# Fitting a minibinder to a DUF1844 protein

A lysine on a loop, its long side chain tipped with positive charge, marked the binding site on the target, a DUF1844 domain-containing protein from Myxococcota. Nearby helices offered leucines and aspartates to a 90-residue minibinder. All structures and binding changes described here were computed, and none was measured in the lab.

Target sequence: MAEQSVALGPVDFSTHVLSLASTALIAIGKMPAPDGEPHPVDLETGRHLIDVLGMLEVKTKGNLDEAESKLLGSLIYDLRVAFVDAQKTHGAT

Starting binder sequence: SAREALYRRVAKNVVSLAKGIASDPGSPASKQILLDVAEHYIEAMKDDLKILKELLEEVKKVKEKYGENPLVNKLIKVVEKAIEEAEKAQ

Predicted complex (target, then binder):
């Protein structure tokens, strides 16, 4: 590739998907919100956000550079595992 | 700048992940996943040495507040390695 993929905005995509991942982690009770405000656990919202990332993976297939593709796949896998763990902690809801 | 503002928000997310690692009642496997996500954040801002150094100071404060935790210690080492790599790239 004659140009570096960074010039095409991979930081913007990467930071966007990381933001969605953080929102999912907050929703499932795995981290506090950065603003310090309490957020009740909402597993439905967390599942939805993880599903959104899965949809993005499908819709972006063939259009991500290698680093972006690896990041998105790793995040989805990790978030699904974290979700199952959160269900064990909070799952009676 | 817009990039600097974004990286500062990313750094705040890493501090929140460190707090989650230190305080969340979840399993060790769950806490390892928080560390993995934090590593992705650190990679996303690895070109900004100043922000990485500020992040290191904030994660060390999490360690001081919540006490010894091997995964928080690993996170500190990840940030330290990112700082070393950024310094070599200058």
């Amino acid at each position: 590739m004659a140009e570096q993929s960074v010039a095409l905005g991979p930081v913007d995509f990467s930071t966007h998907v990381l933001s969605l991942a953080s929102t999912a982690l907050i929703a499932i009770g795995k981290m506090p919100a950065p603003d310090g405000e309490p957020h009740p656990v909402d597993l439905e919202t967390g599942r939805h956000l993880i599903d959104v990332l899965g949809m993005l993976e499908v819709k972006t297939k063939g259009n991500l550079d290698e680093a972006e593709s690896k990041l998105l796949g790793s995040l989805i896998y990790d978030l699904r595992v974290a979700f199952v763990d959160a269900q064990k902690t909070h799952g009676a809801t | 700048s817009a990039r600097e503002a974004l990286y500062r928000r990313v750094a705040k997310n890493v501090v929140s992940l460190a707090k989650g690692i230190a305080s969340d009642p979840g399993s060790p496997a769950s806490k390892q996943i928080l560390l993995d996500v934090a590593e992705h954040y650190i990679e996303a801002m690895k070109d900004d040495l100043k922000i990485l150094k500020e992040l290191l100071e904030e994660v060390k404060k999490v360690k001081e507040k919540y006490g010894e935790n091997p995964l928080v210690n690993k996170l500190i080492k990840v940030v330290e390695k990112a700082i070393e790599e950024a310094e070599k790239a200058q």

That lysine, target K30, met binder residues D24, S30 and L34. The binder's first helix lay against target M31 and P32, while its second ran from target D85 to L18. This starting binder was the first working design, meaning the best so far, on which each new variant was built.

## 1. L34F

The binder bearing L34F was predicted to engage the target far less tightly than the working design. Binder L34, in the second helix, had rested against target L25 and K30. With phenylalanine there was no reliable binding pose, suggesting that the rigid ring fitted this space poorly.

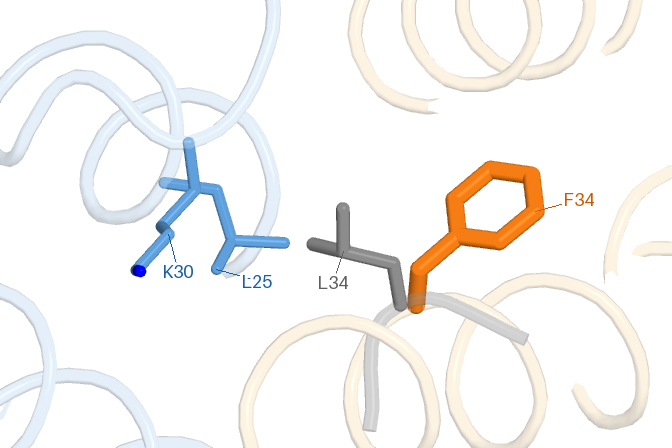
L34F laid onto the earlier design's pose, with the old side chain gray, the new one orange, and target L25 and K30 blue. In every panel, a dashed line is a polar contact in that particular model; some don't hold up in repeat predictions, and the text doesn't count them.

## 2. L34W

The L34W variant probably bound much worse. Tryptophan put a still larger ring in place of the leucine beside target L25 and K30, and the binder could not be placed with confidence. Both aromatic results pointed to limited room.

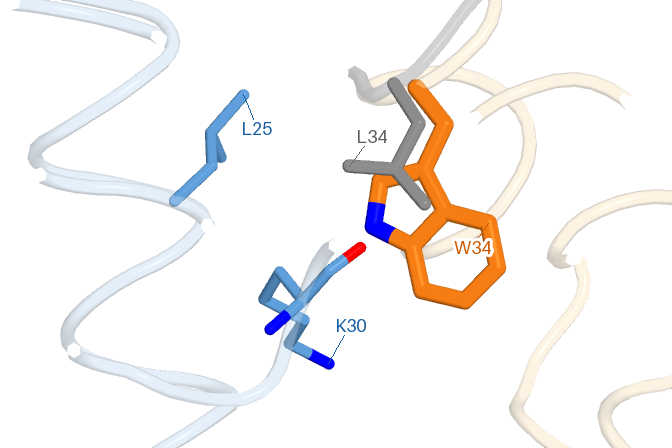
L34W beside target L25 and K30.

## 3. S16L/L34F

Versus the working design, S16L/L34F was predicted to bind far worse. Binder S16, in the first helix, had hydrogen-bonded to the backbone of target P32, which a leucine side chain cannot do. The pose was uncertain, but L34F alone had already caused a large loss, so the effect of S16L remained unknown.

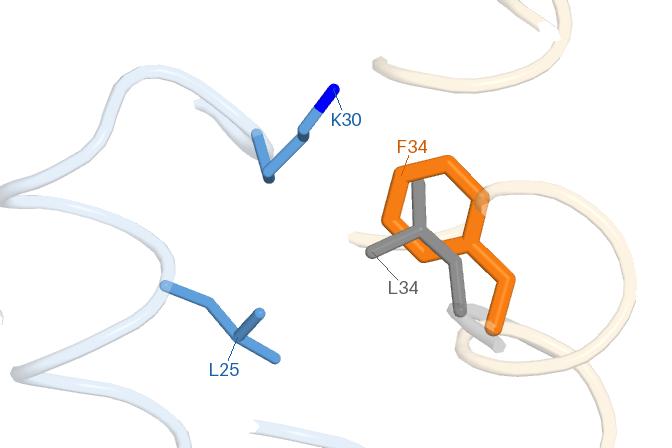
L34F from this variant, laid onto the earlier pose, with target L25 and K30.

## 4. I33W

The predicted effect of I33W on affinity was strongly detrimental. Binder I33, in the second helix, had lain against target D78 and V81. No dependable complex emerged with tryptophan, perhaps because its bulk held the helices apart.

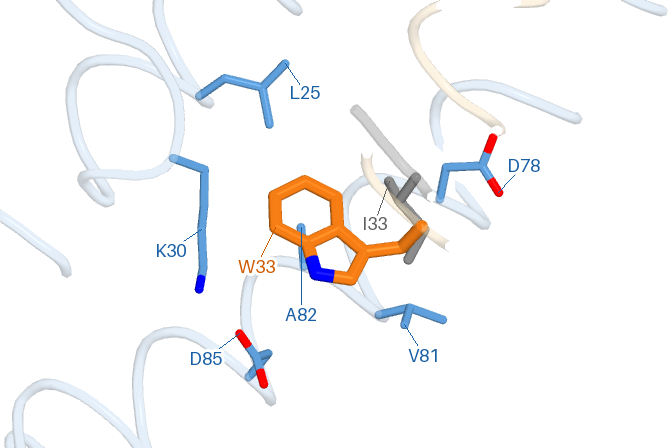
I33W with target L25, K30, D78, V81, A82 and D85.

## 5. G26H/S30E

With G26H/S30E, the binder was expected to bind much worse. Binder G26, in the loop, had only grazed the target, whereas S30 had hydrogen-bonded to target K30 and D85. The variant's placement was unresolved. Glutamate may have repelled D85, or losing glycine may have strained the loop.

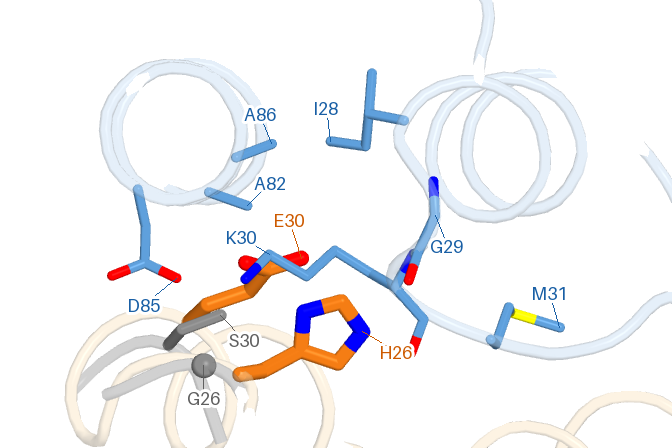
S30E and G26H laid onto the earlier pose, near target K30, A82 and D85.

## 6. L17R/S27R

The binder bearing L17R/S27R was modelled as engaging the target far less tightly than the working design. Binder L17 had made nonpolar contact with target M31, and loop residue S27 had hydrogen-bonded to target D85. Long, charged arginines could have disrupted either contact, and there was no trustworthy pose to show which.

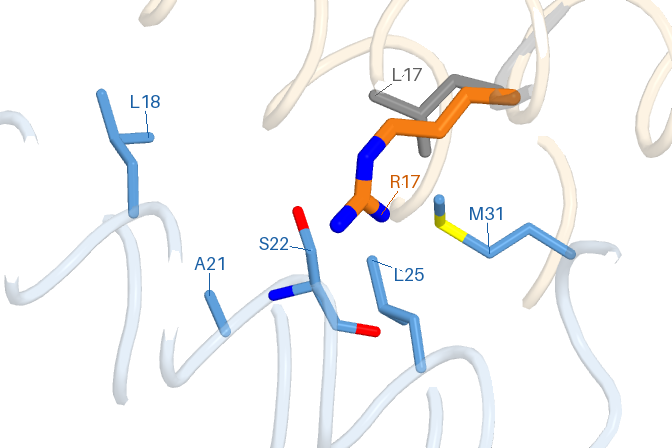
L17R laid onto the earlier pose, near target S22, L25 and M31.

## 7. N13H

The N13H variant probably bound about equally well. Binder N13, in the first helix, had brushed target S22, M31 and P34. Histidine hydrogen-bonded to S22 and settled against S22 and P34, yet these closer contacts brought no predicted advantage. The starting binder remained the working design.

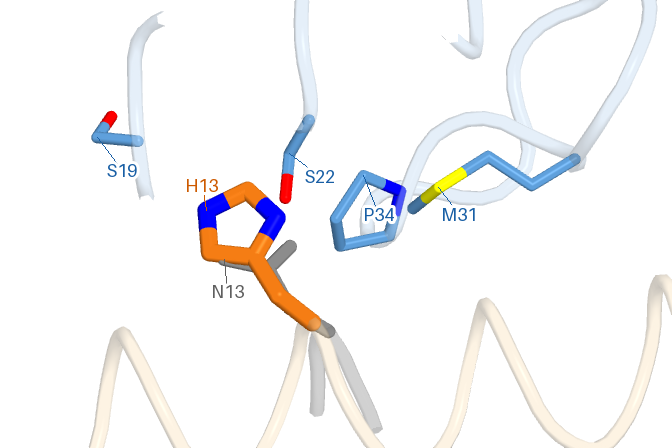
N13H with target S19, S22, M31 and P34.

## 8. S16F

Versus the working design, S16F was computed to bind worse. Phenylalanine removed the hydroxyl that had bonded to the backbone of target P32, and the binding geometry became uncertain. A small polar side chain seemed to suit this target loop better than a large nonpolar one.

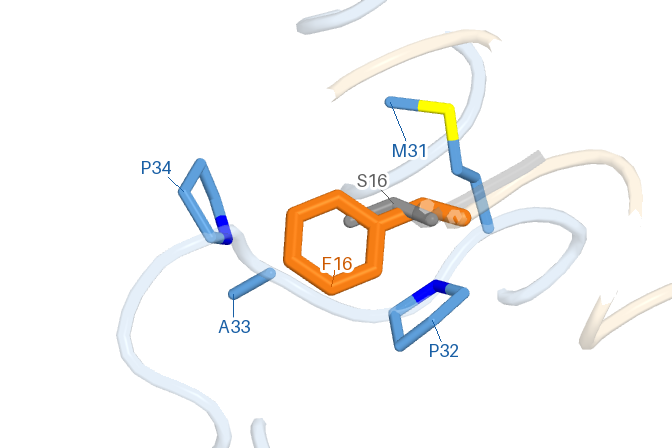
S16F beside target M31, P32, A33 and P34.

## 9. D36Y/A44M

The modelled effect of D36Y/A44M on affinity was strongly detrimental. In the binder's second helix, D36 had sat near the like charge of target D78, and A44 had skimmed target T15 and L18. No clear pose emerged. Added bulk at either position may have outweighed any relief of charge repulsion.

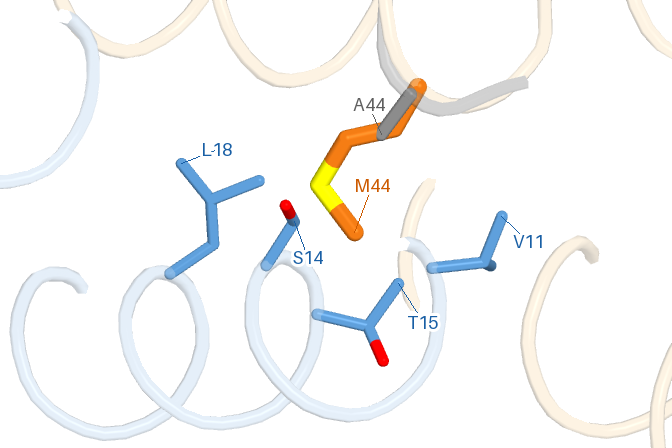
A44M laid onto the earlier pose, with target V11, S14, T15 and L18.

## 10. V10H

With V10H, the binder was expected to bind far better. Both valine and histidine at this first-helix position made only glancing contact with target T15, so the contacts did not explain the gain. V10H was carried forward into the working design.

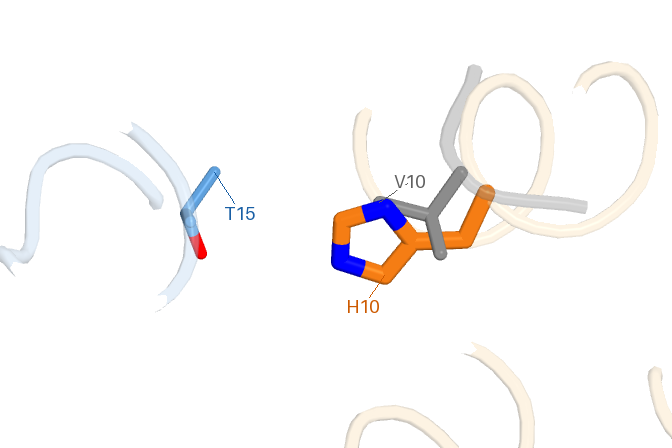
V10H near target T15.

## 11. G20D/H40F

The binder bearing G20D/H40F was predicted to engage the target far less tightly than the new working design. Binder G20 had lightly touched target K30, M31 and P32, while H40 had leaned on target L18 and L71. The variant could not be placed reliably. Aspartate may have crowded the target loop, or phenylalanine may have been a poor substitute for the smaller, polar histidine.

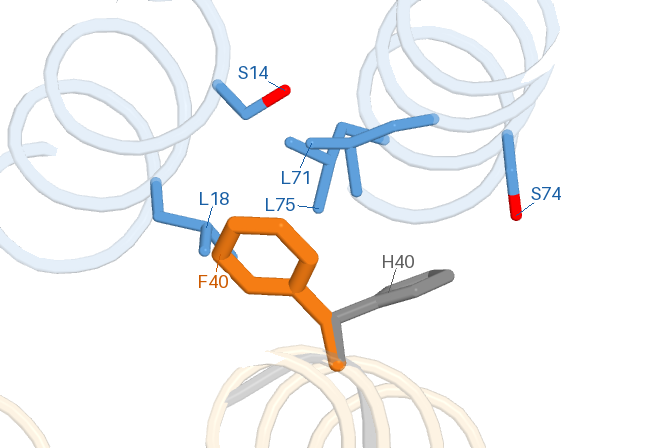
H40F laid onto the earlier pose, near target L18, L71 and L75.

## 12. G20A/I33V

The G20A/I33V variant probably bound much worse. It added a methyl group facing the target loop and trimmed binder I33, which in the working design contacted target D78, V81 and A82. Without a dependable pose, this variant alone could not distinguish crowding from lost contact.

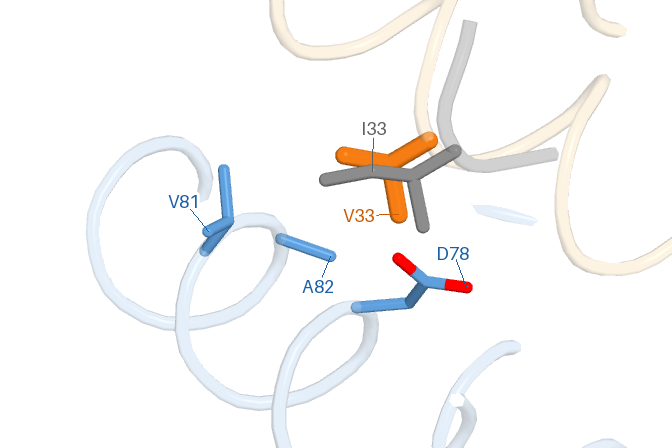
I33V with target D78, V81 and A82.

## 13. S30R/Y41L

Versus the working design, S30R/Y41L was predicted to bind far worse. Binder Y41 had lain against target L18 and hydrogen-bonded to its backbone and to target S22. Leucine could not supply those bonds, and arginine replaced the compact serine bonded to target K30 and D85. Either mutation might explain why no clear pose emerged.

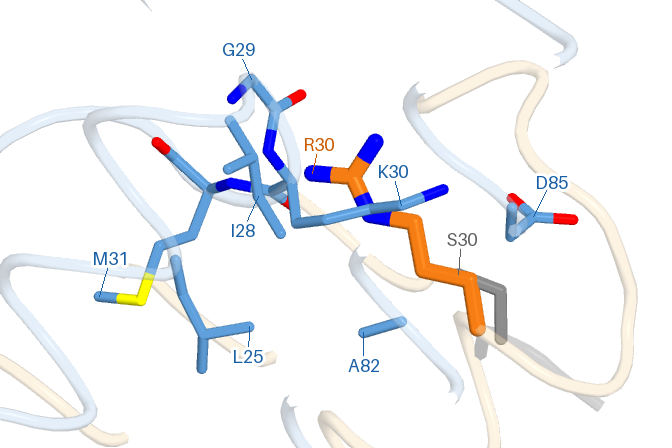
S30R laid onto the earlier pose, near target L25, K30, A82 and D85.

## 14. S30T/Y41R

The computed effect of S30T/Y41R on affinity was strongly detrimental. Threonine kept a hydroxyl for target K30 and D85 but added a branch, while arginine put a charge where tyrosine had met target L18. The complex was uncertain. Losing tyrosine was a plausible cause, though neither mutation was tested alone.

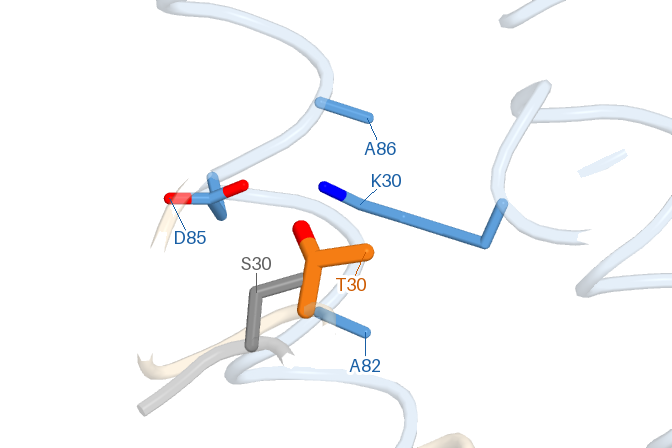
S30T laid onto the earlier pose, with target K30, A82, D85 and A86.

## 15. I33V

With I33V alone, the binder was expected to bind better. Valine kept contact with target D78 and V81 but drew back from A82, while binder D24 gained close contact with target K30. The smaller side chain may have let the binder settle more comfortably, consistent with the poor result for tryptophan. This also implicated G20A in the loss seen with G20A/I33V. I33V joined V10H in the working design.

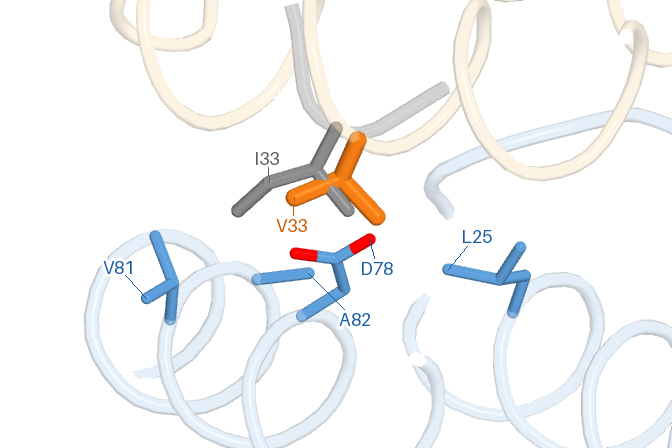
I33V with target L25, D78, V81 and A82.

## 16. D24L/D36N

The binder bearing D24L/D36N was predicted to engage the target more tightly than the working design. Binder D24 had formed a salt bridge with target K30 but also lay near the negative target D85. Leucine gave up that bridge and nestled against target K30 and M31. At binder position 36, asparagine turned a like-charge pairing with target D78 into a hydrogen bond.

Elsewhere, binder N13 gained a hydrogen bond to target S22, and binder P25 gained a backbone hydrogen bond to target K30 and contact with T89. Reduced repulsion plausibly helped, though neither mutation could be credited separately. Both were kept.

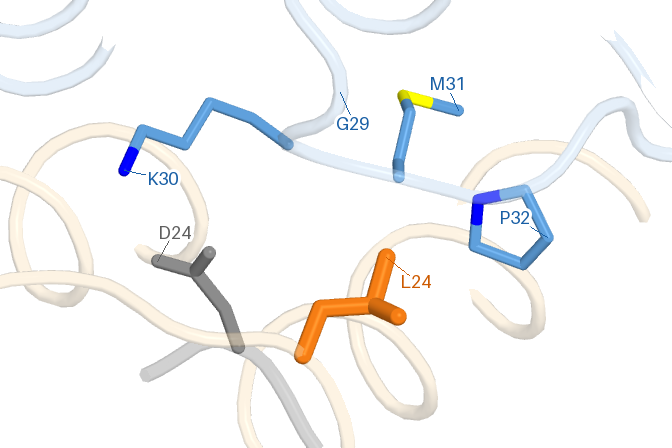
D24L with target G29, K30, M31 and P32.

## What the target wanted from a binder

The best design overall was V10H/D24L/I33V/D36N, predicted to bind far better than the start, with a confidently modelled interface.

Final binder sequence: SAREALYRRHAKNVVSLAKGIASLPGSPASKQVLLNVAEHYIEAMKDDLKILKELLEEVKKVKEKYGENPLVNKLIKVVEKAIEEAEKAQ

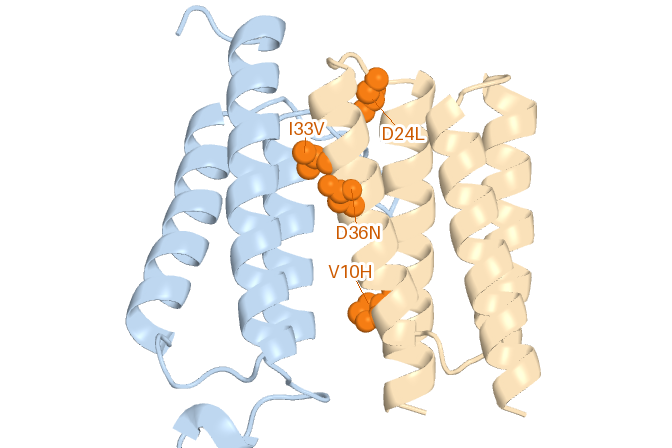
The final complex, with the target pale blue, the binder pale orange, and side chains that differ from the start as orange spheres.

The predictions favored modest aliphatic side chains in the middle of the interface: binder V33 against target V81 and A82, binder L34 and V37 against target L25, and binder L17 and L24 against target M31. Near the target's acidic D78 and D85, they favored neutral hydrogen-bonding partners, namely binder N36, S27 and S30. Binder S16 bonded to the target loop, and binder H40 and Y41 covered target L18. Histidine was strongly preferred to valine at binder position 10, for reasons the contacts left open.

The predictions argued against aromatic bulk at binder positions 16, 33 and 34. Less directly, since those mutations came in pairs, they also discouraged enlarging binder G20, replacing binder S30 or Y41, and placing acidic side chains beside the target's aspartates.